# Side-chain changes in a minibinder against 2-oxoglutarate carboxylase

The surface covered by this 78-residue minibinder included two exposed strand edges, a hydrophobic patch between them and a cluster of glutamates. It belongs to the large subunit of 2-oxoglutarate carboxylase from Peptococcaceae. Nothing here was measured: all structures and binding effects are computational predictions.

Target sequence: MKKFRIKVNGQEYEVEVEEIGQEKPKQGSSPKPFSSQPSAGNGNIVAPMPGVVTAVKIKAGDLVRSEQPLLTLEAMKMENEIPADRSGVVKEVLVKEGQGVGAGELLVVIV

Starting binder: SPPPIRLNIEIEPLEPGASYEENFYAMVTLLERMGLVLVEGIIEFRDKDGVWYRARFRYRKEDGRIRHAIFNMRPIPR

Computed backbone of the complex, before any changes:
């Protein structure tokens, strides 16, 4: 169990959750992808966590807007909507419904 | 439809080394415990390397399922 201090509008709470540590790290001690790109999104949409793709809402050639939901990922007993990080055209969709993915795995390319 | 509840959330693990997926799970656990069904706002959280991030988020609980999204995540100095 890991413990967290969470403030909600300044009110403090303590929360305990089960550790997520069954998988070996992908890329070992690789750098954080988001920290190396401080500006707005670059169109490389990656999985924020390991999970299974449950829906793919777009296809190559589609025009998308920033923050538009592109797909859903089931992880930790919840569905994670994965939004576009920029507006543009979908160049490639690299995953299918039912496919398992790891954290940091490339899912969609937007140009 | 009812408007979402807007919250400013700060998440800090009490031990070093929490992943951001563990940070999000902790947030979702708390929001569900509070009985919330539609929330959005700003989160700030600390990653494995001690770097703070800020993002926009949306949380929805519908038909017993939790859906959440994180937007515009960027590092911040803290």
């Amino acid at each position: 169990m890991k413990k967290f201090r969470i403030k909600v509008n300044g009110q403090e709470y303590e929360v305990e959750v089960e550790e997520i540590g069954q998988e070996k790290p992908k890329q070992g001690s690789s750098p954080k992808p988001f920290s190396s790109q401080p500006s707005a999104g670059n169109g490389n949409i990656v999985a924020p966590m390991p999970g299974v793709v449950t829906a793919v809402k777009i296809k190559a050639g589609d025009l998308v807007r920033s923050e538009q939901p592109l797909l859903t990922l089931e992880a930790m007993k919840m569905e994670n909507e994965i939004p576009a990080d920029r507006s543009g055209v979908v160049k490639e969709v690299l995953v299918k419904e039912g496919q398992g993915v790891g954290a940091g795995e490339l899912l969609v390319v937007i140009v | 439809s009812p408007p979402p509840i807007r919250l400013n959330i700060e998440i800090e693990p009490l031990e070093p080394g929490a992943s951001y997926e563990e940070n999000f799970y902790a947030m979702v656990t708390l929001l569900e415990r509070m009985g919330l069904v539609l929330v959005e706002g700003i989160i700030e959280f600390r990653d494995k390397d001690g770097v703070w991030y800020r993002a926009r988020f949306r949380y929805r609980k519908e038909d017993g399922r939790i859906r959440h999204a994180i937007f515009n995540m960027r590092p911040i100095p803290r």

In the starting model, the binder's first strand paired with target K3 to N9, and its fourth strand with target E79 to E81. Its helix lay across target F4, V15, V17, M76 and M78. Each variant was built on the best design up to that point, called the reference.

## 1. E22→V, Y25→N, H68→N

Binder E22 formed a salt bridge with target K2, and Y25 packed against target V17, M76 and M78. H68 paired through its backbone with target E79 and E81 and also hydrogen-bonded to N80.

Following these substitutions, the binder was predicted to bind far less tightly, and the starting design remained the reference. No reliable pose emerged. Removing both a charge pair and an aromatic ring from the helix could explain this, though no single change was isolated.

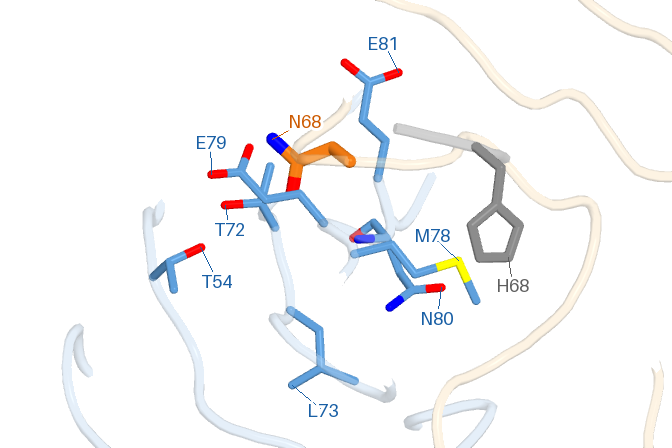
H68→N overlaid on the reference pose near target M78, E79, N80 and E81, with the old side chain gray, the new one orange and target residues blue. These views use one predicted model apiece and draw its polar contacts as dashes; the text counts only contacts that most of the models share.

## 2. Y20→A, H68→L, F71→W

Binder Y20 rested on target F34 and P48, H68 lay along target E79 to E81, and F71 packed against target E67 and P83.

The modelled interface was plausibly much more stable, and this variant became the reference. A20 only grazed target P48, L68 kept the backbone pairing with target E81, and W71 covered the same partners as phenylalanine. Elsewhere, binder F24, T29 and Y53 picked up target M76, V17 and F34, respectively, while I66 and N72 lost hydrogen bonds. Leucine may suit the methionine-rich surroundings, and a smaller residue 20 may have let the helix settle, but the credit belongs to the set.

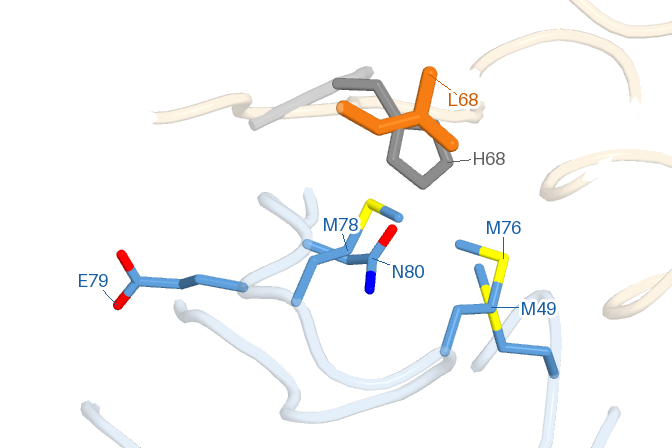
H68→L beside target M49, M76, M78, E79 and N80.

## 3. E15→S, E40→R, Y53→W

Binder E15 only brushed target M1, K2 and K3. E40 had no persistent partner, and Y53 packed against target F34.

This variant looked like a better binder in the predictions and became the reference. S15 packed against target K2 and hydrogen-bonded to the backbone of K3, extending the strand pairing. R40 formed a salt bridge with target E67, while W53 merely skimmed target K32. Binder R58 also reached target E81 and I66 packed on target M78, although M73 left target P48. The longer pairing and a charge better matched to the glutamates were both plausible contributors.

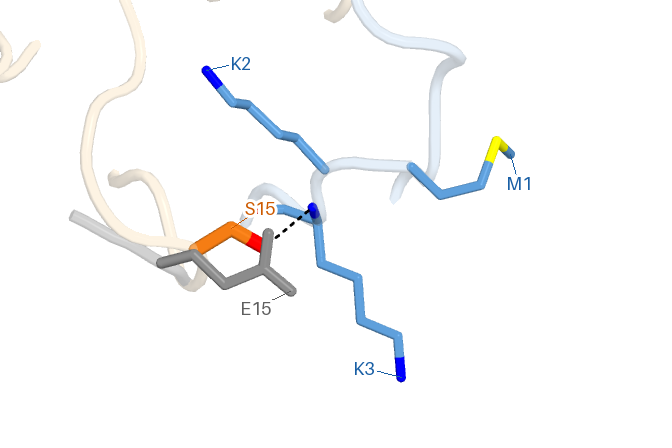
E15→S next to target M1, K2 and K3.

## 4. L14→F, R58→Q

Binder L14 paired with the backbone of target K3 and packed against K3, F4, R5 and E14. R58 formed salt bridges with target E67 and E81.

The variant lost much of its predicted affinity and was discarded. It could not be placed on the target with confidence. Glutamine cannot supply arginine's charge, and a rigid ring may have fitted poorly where leucine lay.

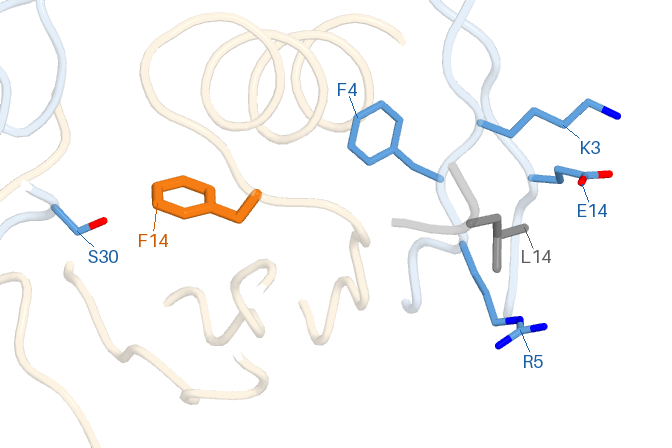
L14→F superimposed on the reference pose among target K3, F4, R5, E14 and S30.

## 5. E22→Q, R33→K, R56→F

Binder E22 packed against target K2 and I20 and was charge-paired with K2. R33 lightly touched target V15 and E16, and R56 formed a salt bridge with target E67.

There was reason to expect far weaker binding, so the reference stood. None of the new side chains held a steady contact. Binder G17 also lost its hydrogen bond to target K2, and binder R67 its salt bridge to target E79. Neutralizing charges in separate parts of the interface probably loosened both.

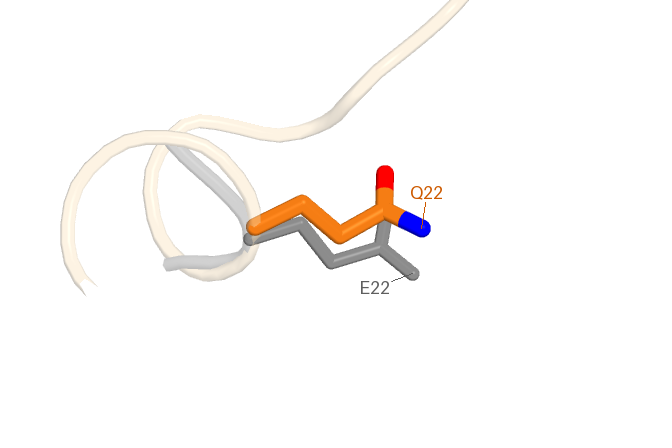
E22→Q with the previous binder overlaid on the new pose and no target residue near enough to draw.

## 6. F24→Y, I66→N, L68→G

Binder F24 packed against target M49 and M76, and I66 against target M78. L68 made backbone hydrogen bonds with target E79 and E81.

After these changes, binding was predicted to be much looser, and the reference was kept. No trustworthy pose was found. Tyrosine and asparagine brought polar groups to the methionines, and glycine tends to destabilize strands, so any of the three could have hurt.

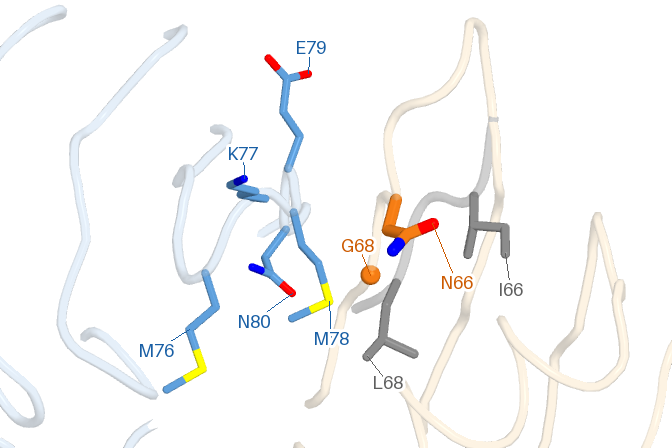
L68→G and I66→N alongside target M76, K77, M78, E79 and N80.

## 7. L7→I, S15→V, W71→H

Binder L7 touched target V8, S15 packed on target K2 and bonded to the K3 backbone, and W71 covered target E67, P83 and D85.

The computed interface was plausibly far less stable, and the variant was dropped. Its placement was uncertain. Valine lacks serine's hydrogen-bonding hydroxyl, and histidine offers proline less nonpolar surface than tryptophan or phenylalanine, but those explanations remained inferences.

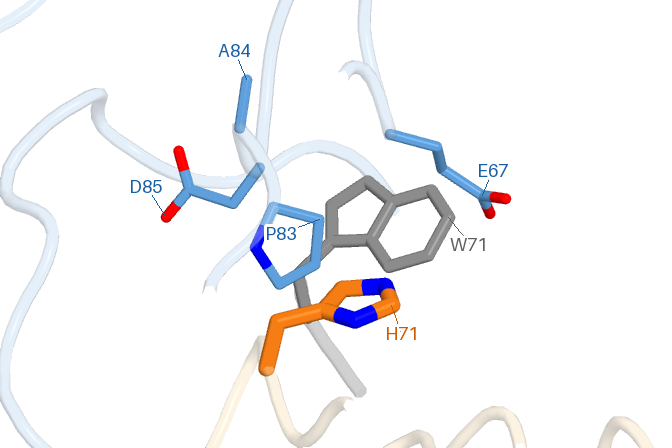
W71→H near target E67, P83, A84 and D85.

## 8. N8→G, E22→Y, R74→Q

Binder N8 hydrogen-bonded with target N9 in the strand pairing. E22 contacted target I20 and formed its salt bridge with K2, while R74 had no regular partner.

In the predictions this looked like a much worse binder, leaving the reference unchanged. The complex had no dependable geometry. Valine, glutamine and now tyrosine at position 22 all removed the charge facing target K2, suggesting a shared cause, though each came with other changes. Glycine may also have frayed the first strand.

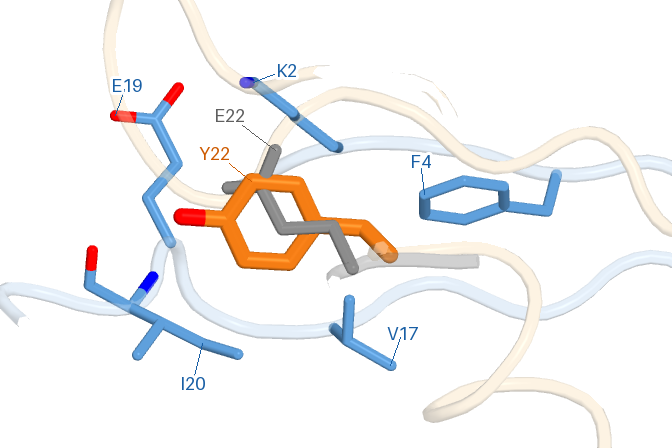
E22→Y laid over the reference pose near target K2, F4, V17, E19 and I20.

## 9. N23→Q, R40→E, W53→Y

Binder N23 packed against target F4, R40 was charge-paired with target E67, and W53 just reached target K32. The latter two substitutions restored starting residues.

Predicted affinity fell sharply, and the variant was not kept. Q23 still touched target F4 and Y53 regained target F34, but E40 found no partner. Binder R58 lost target E81, and I66 lost target M78. Returning an acid to a position near the target's glutamates was a likely contributor.

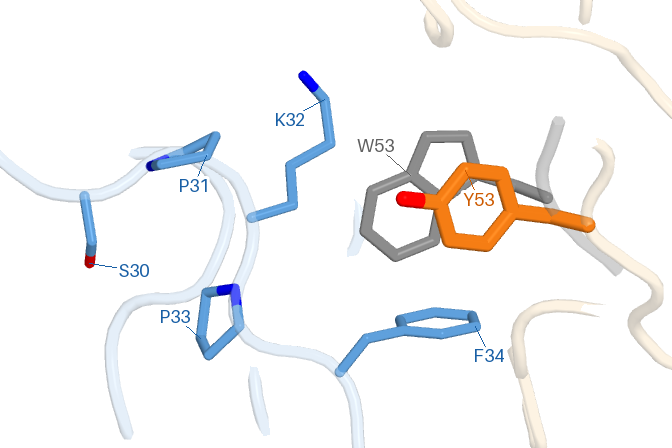
W53→Y beside target S30, P31, K32, P33 and F34.

## 10. I70→L, R74→D

Binder I70 packed against target P48, and R74 made no lasting target contact.

There was reason to expect these substitutions to weaken binding greatly, and the reference stayed. L70 still touched target P48 and D74 remained unpaired, but the binder shifted. Its M73 gained target P48, while E22 and Y25 lost target I20 and T29 lost target V17. The contacts at the substituted positions did not explain why the helix lost this packing.

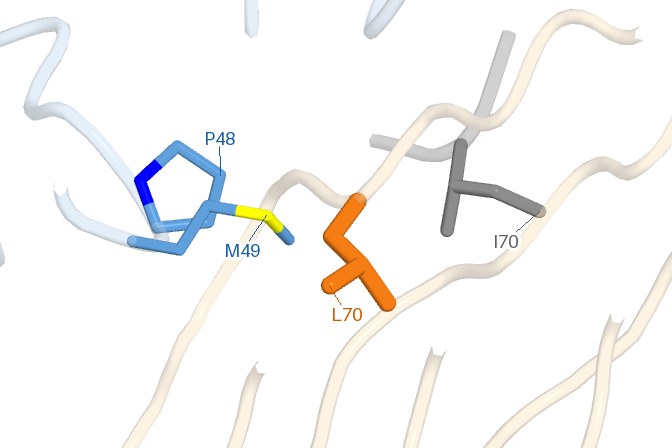
I70→L next to target P48 and M49.

## 11. S15→E, A18→V, N23→Q

Binder S15 packed on target K2 and hydrogen-bonded to the K3 backbone. A18 and N23 both touched target F4.

With these substitutions, the binder was predicted to bind less tightly, and it did not replace the reference. V18 and Q23 kept target F4, and binder E21 gained target P50. E15 packed on target K2 but no longer bonded to K3, and binder G17 lost its hydrogen bond to K2. This fitted the idea that serine helped hold the loop against the target's backbone, although the larger residues beside target F4 may also have mattered.

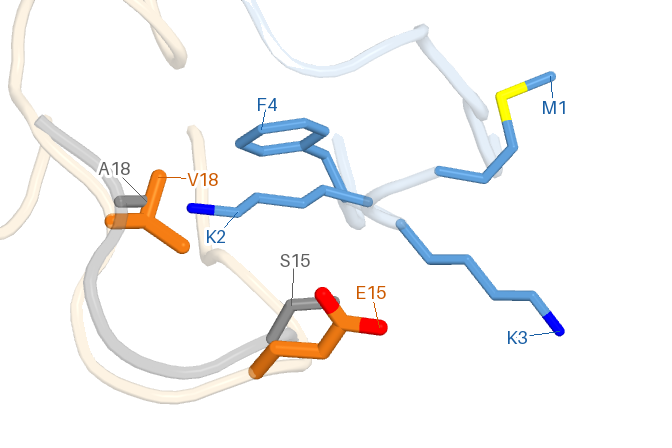
S15→E and A18→V near target M1, K2, K3 and F4.

## 12. Y25→F, R58→G

Binder Y25 packed against target V17, I20 and M76, and R58 bridged target E67 and E81.

The predicted interface was plausibly much less stable, so the reference was retained. No convincing pose resulted. Phenylalanine preserved the ring, which made R58→G the more obvious suspect: like glutamine, glycine removed the charge, and it could also weaken the binder's sheet. A role for the tyrosine hydroxyl was not excluded.

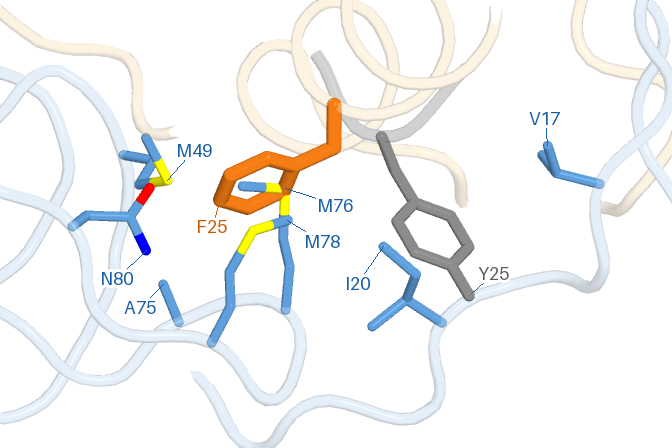
Y25→F overlaid on the reference pose among target V17, I20, M49, A75, M76, M78 and N80.

## 13. P13→L, G17→V

Binder P13 packed against target F4, and the backbone of G17 hydrogen-bonded to target K2.

The variant looked like a far worse binder computationally and was set aside. Its position on the target was unresolved. Proline restricts the backbone and glycine permits unusual turns, so replacing both may have reshaped the loop leading into the helix.

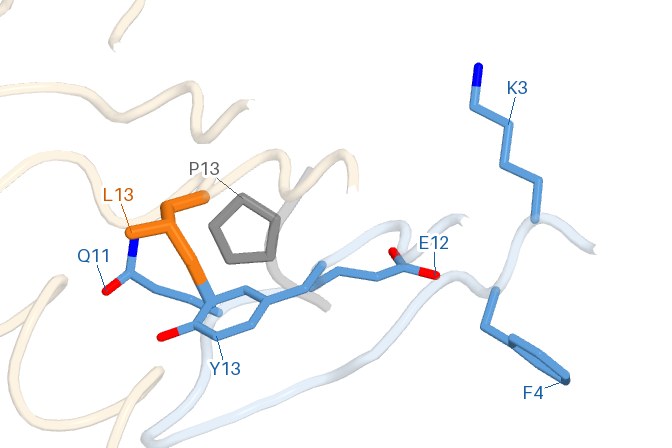
P13→L near target K3, F4, Q11, E12 and Y13.

## 14. I11→D, G17→Y

Binder I11 packed against target F4 and I6, while G17 made its backbone hydrogen bond to target K2.

The variant was predicted to lose a great deal of affinity, and the reference held. No credible pose was obtained. Burying aspartate against hydrophobic side chains is usually costly, and tyrosine, like valine, may not have suited the turn at position 17.

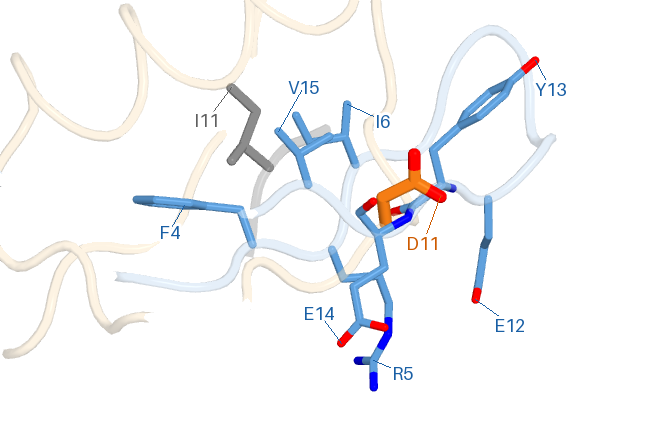
I11→D superimposed on the reference pose near target F4, R5, I6, E12, Y13, E14 and V15.

## 15. T29→V, K48→A

Binder T29 packed against target V15 and V17. K48 sat in a loop with no stable target contact.

There was reason to expect stronger binding, and this variant became the reference. V29 kept the same partners, and A48 remained free of steady contacts. Valine has nearly threonine's shape, with a methyl replacing the hydroxyl, so it probably suited the target's valines better. An indirect effect of K48→A could not be ruled out.

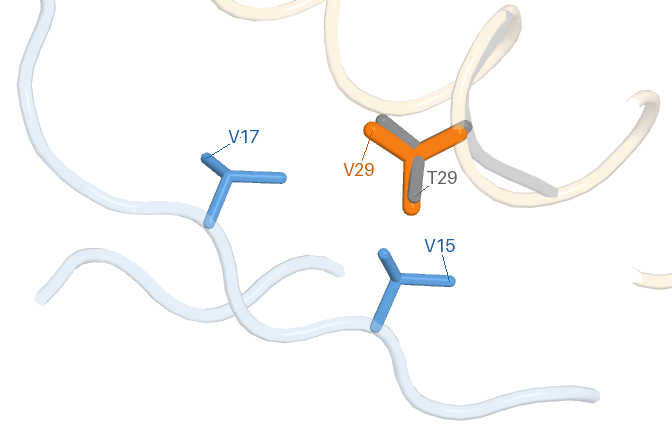
T29→V against target V15 and V17.

## 16. I11→W, L14→F

Binder I11 rested on target F4 and I6. L14 paired with the backbone of target K3 and packed against K3, F4 and R5.

Following these substitutions, the binder was expected to bind far less tightly, and the reference was kept. Its pose could not be established. Tryptophan may have crowded the paired strands; together with the aspartate result, this suggested that position 11 needed both hydrophobicity and moderate size. L14→F again appeared in a poor variant, but was never tested alone.

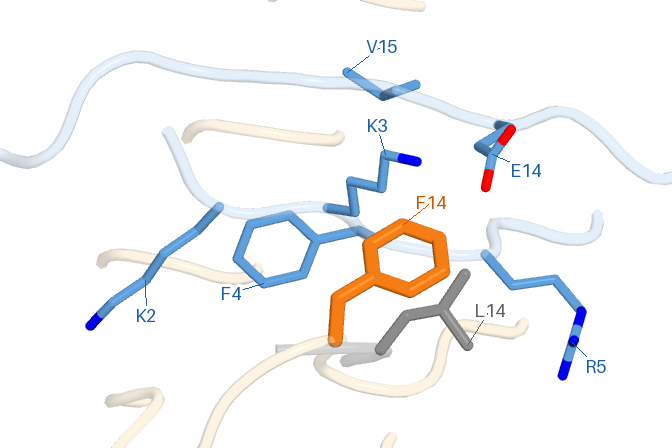
L14→F laid over the reference pose among target K2, K3, F4, R5, E14 and V15.

## The final design and the target's preferences

The best design was variant 15, which carried E15→S, Y20→A, T29→V, E40→R, K48→A, Y53→W, H68→L and F71→W. It was predicted to bind far better than the starting design, with a confidently modelled interface.

Final binder: SPPPIRLNIEIEPLSPGASAEENFYAMVVLLERMGLVLVRGIIEFRDADGVWWRARFRYRKEDGRIRLAIWNMRPIPR

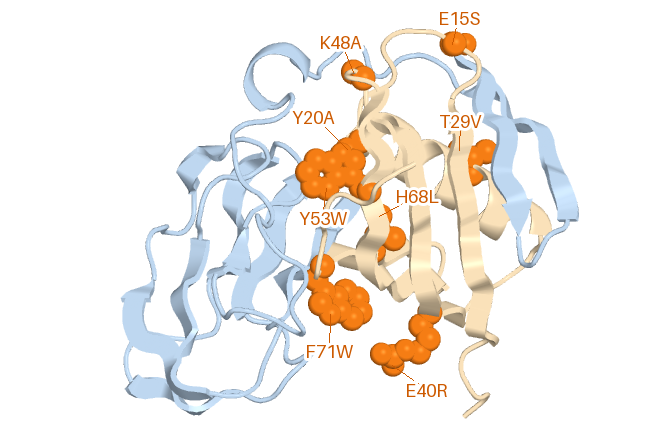
The final complex, with the target pale blue, the binder pale orange and side chains that differ from the start shown as orange spheres.

Since substitutions always came in groups, preferences at individual positions are inferences. The predictions favored backbone pairing at both target edges: binder N8, E10, E12, L14 and S15 along target K3 to N9, and binder L68 against target E81. They favored medium-sized aliphatic side chains at binder 11 and 14, a small hydrogen-bonding serine at 15, and keeping P13 and G17 around the loop.

On the hydrophobic patch, the models favored binder F24 and Y25 over target M49, M76, V17 and I20, with aliphatic V28, V29 and L30 covering target M78, V15, V17 and I6. Beside the fourth strand, they favored isoleucine at binder 70 against target P48 and a large aromatic at 71 against target P83.

The favored charges were an acid at binder 22 facing target K2, and arginines at binder 56, 58 and 67 facing target E67, E79 and E81. Arginine at binder 40 also belonged to the better designs, although its salt bridge was absent from the final model. The predictions argued against neutralizing these charges, putting polar groups against the hydrophobic patch, introducing glycine into strands, or forcing bulky rings into the first strand and its loop.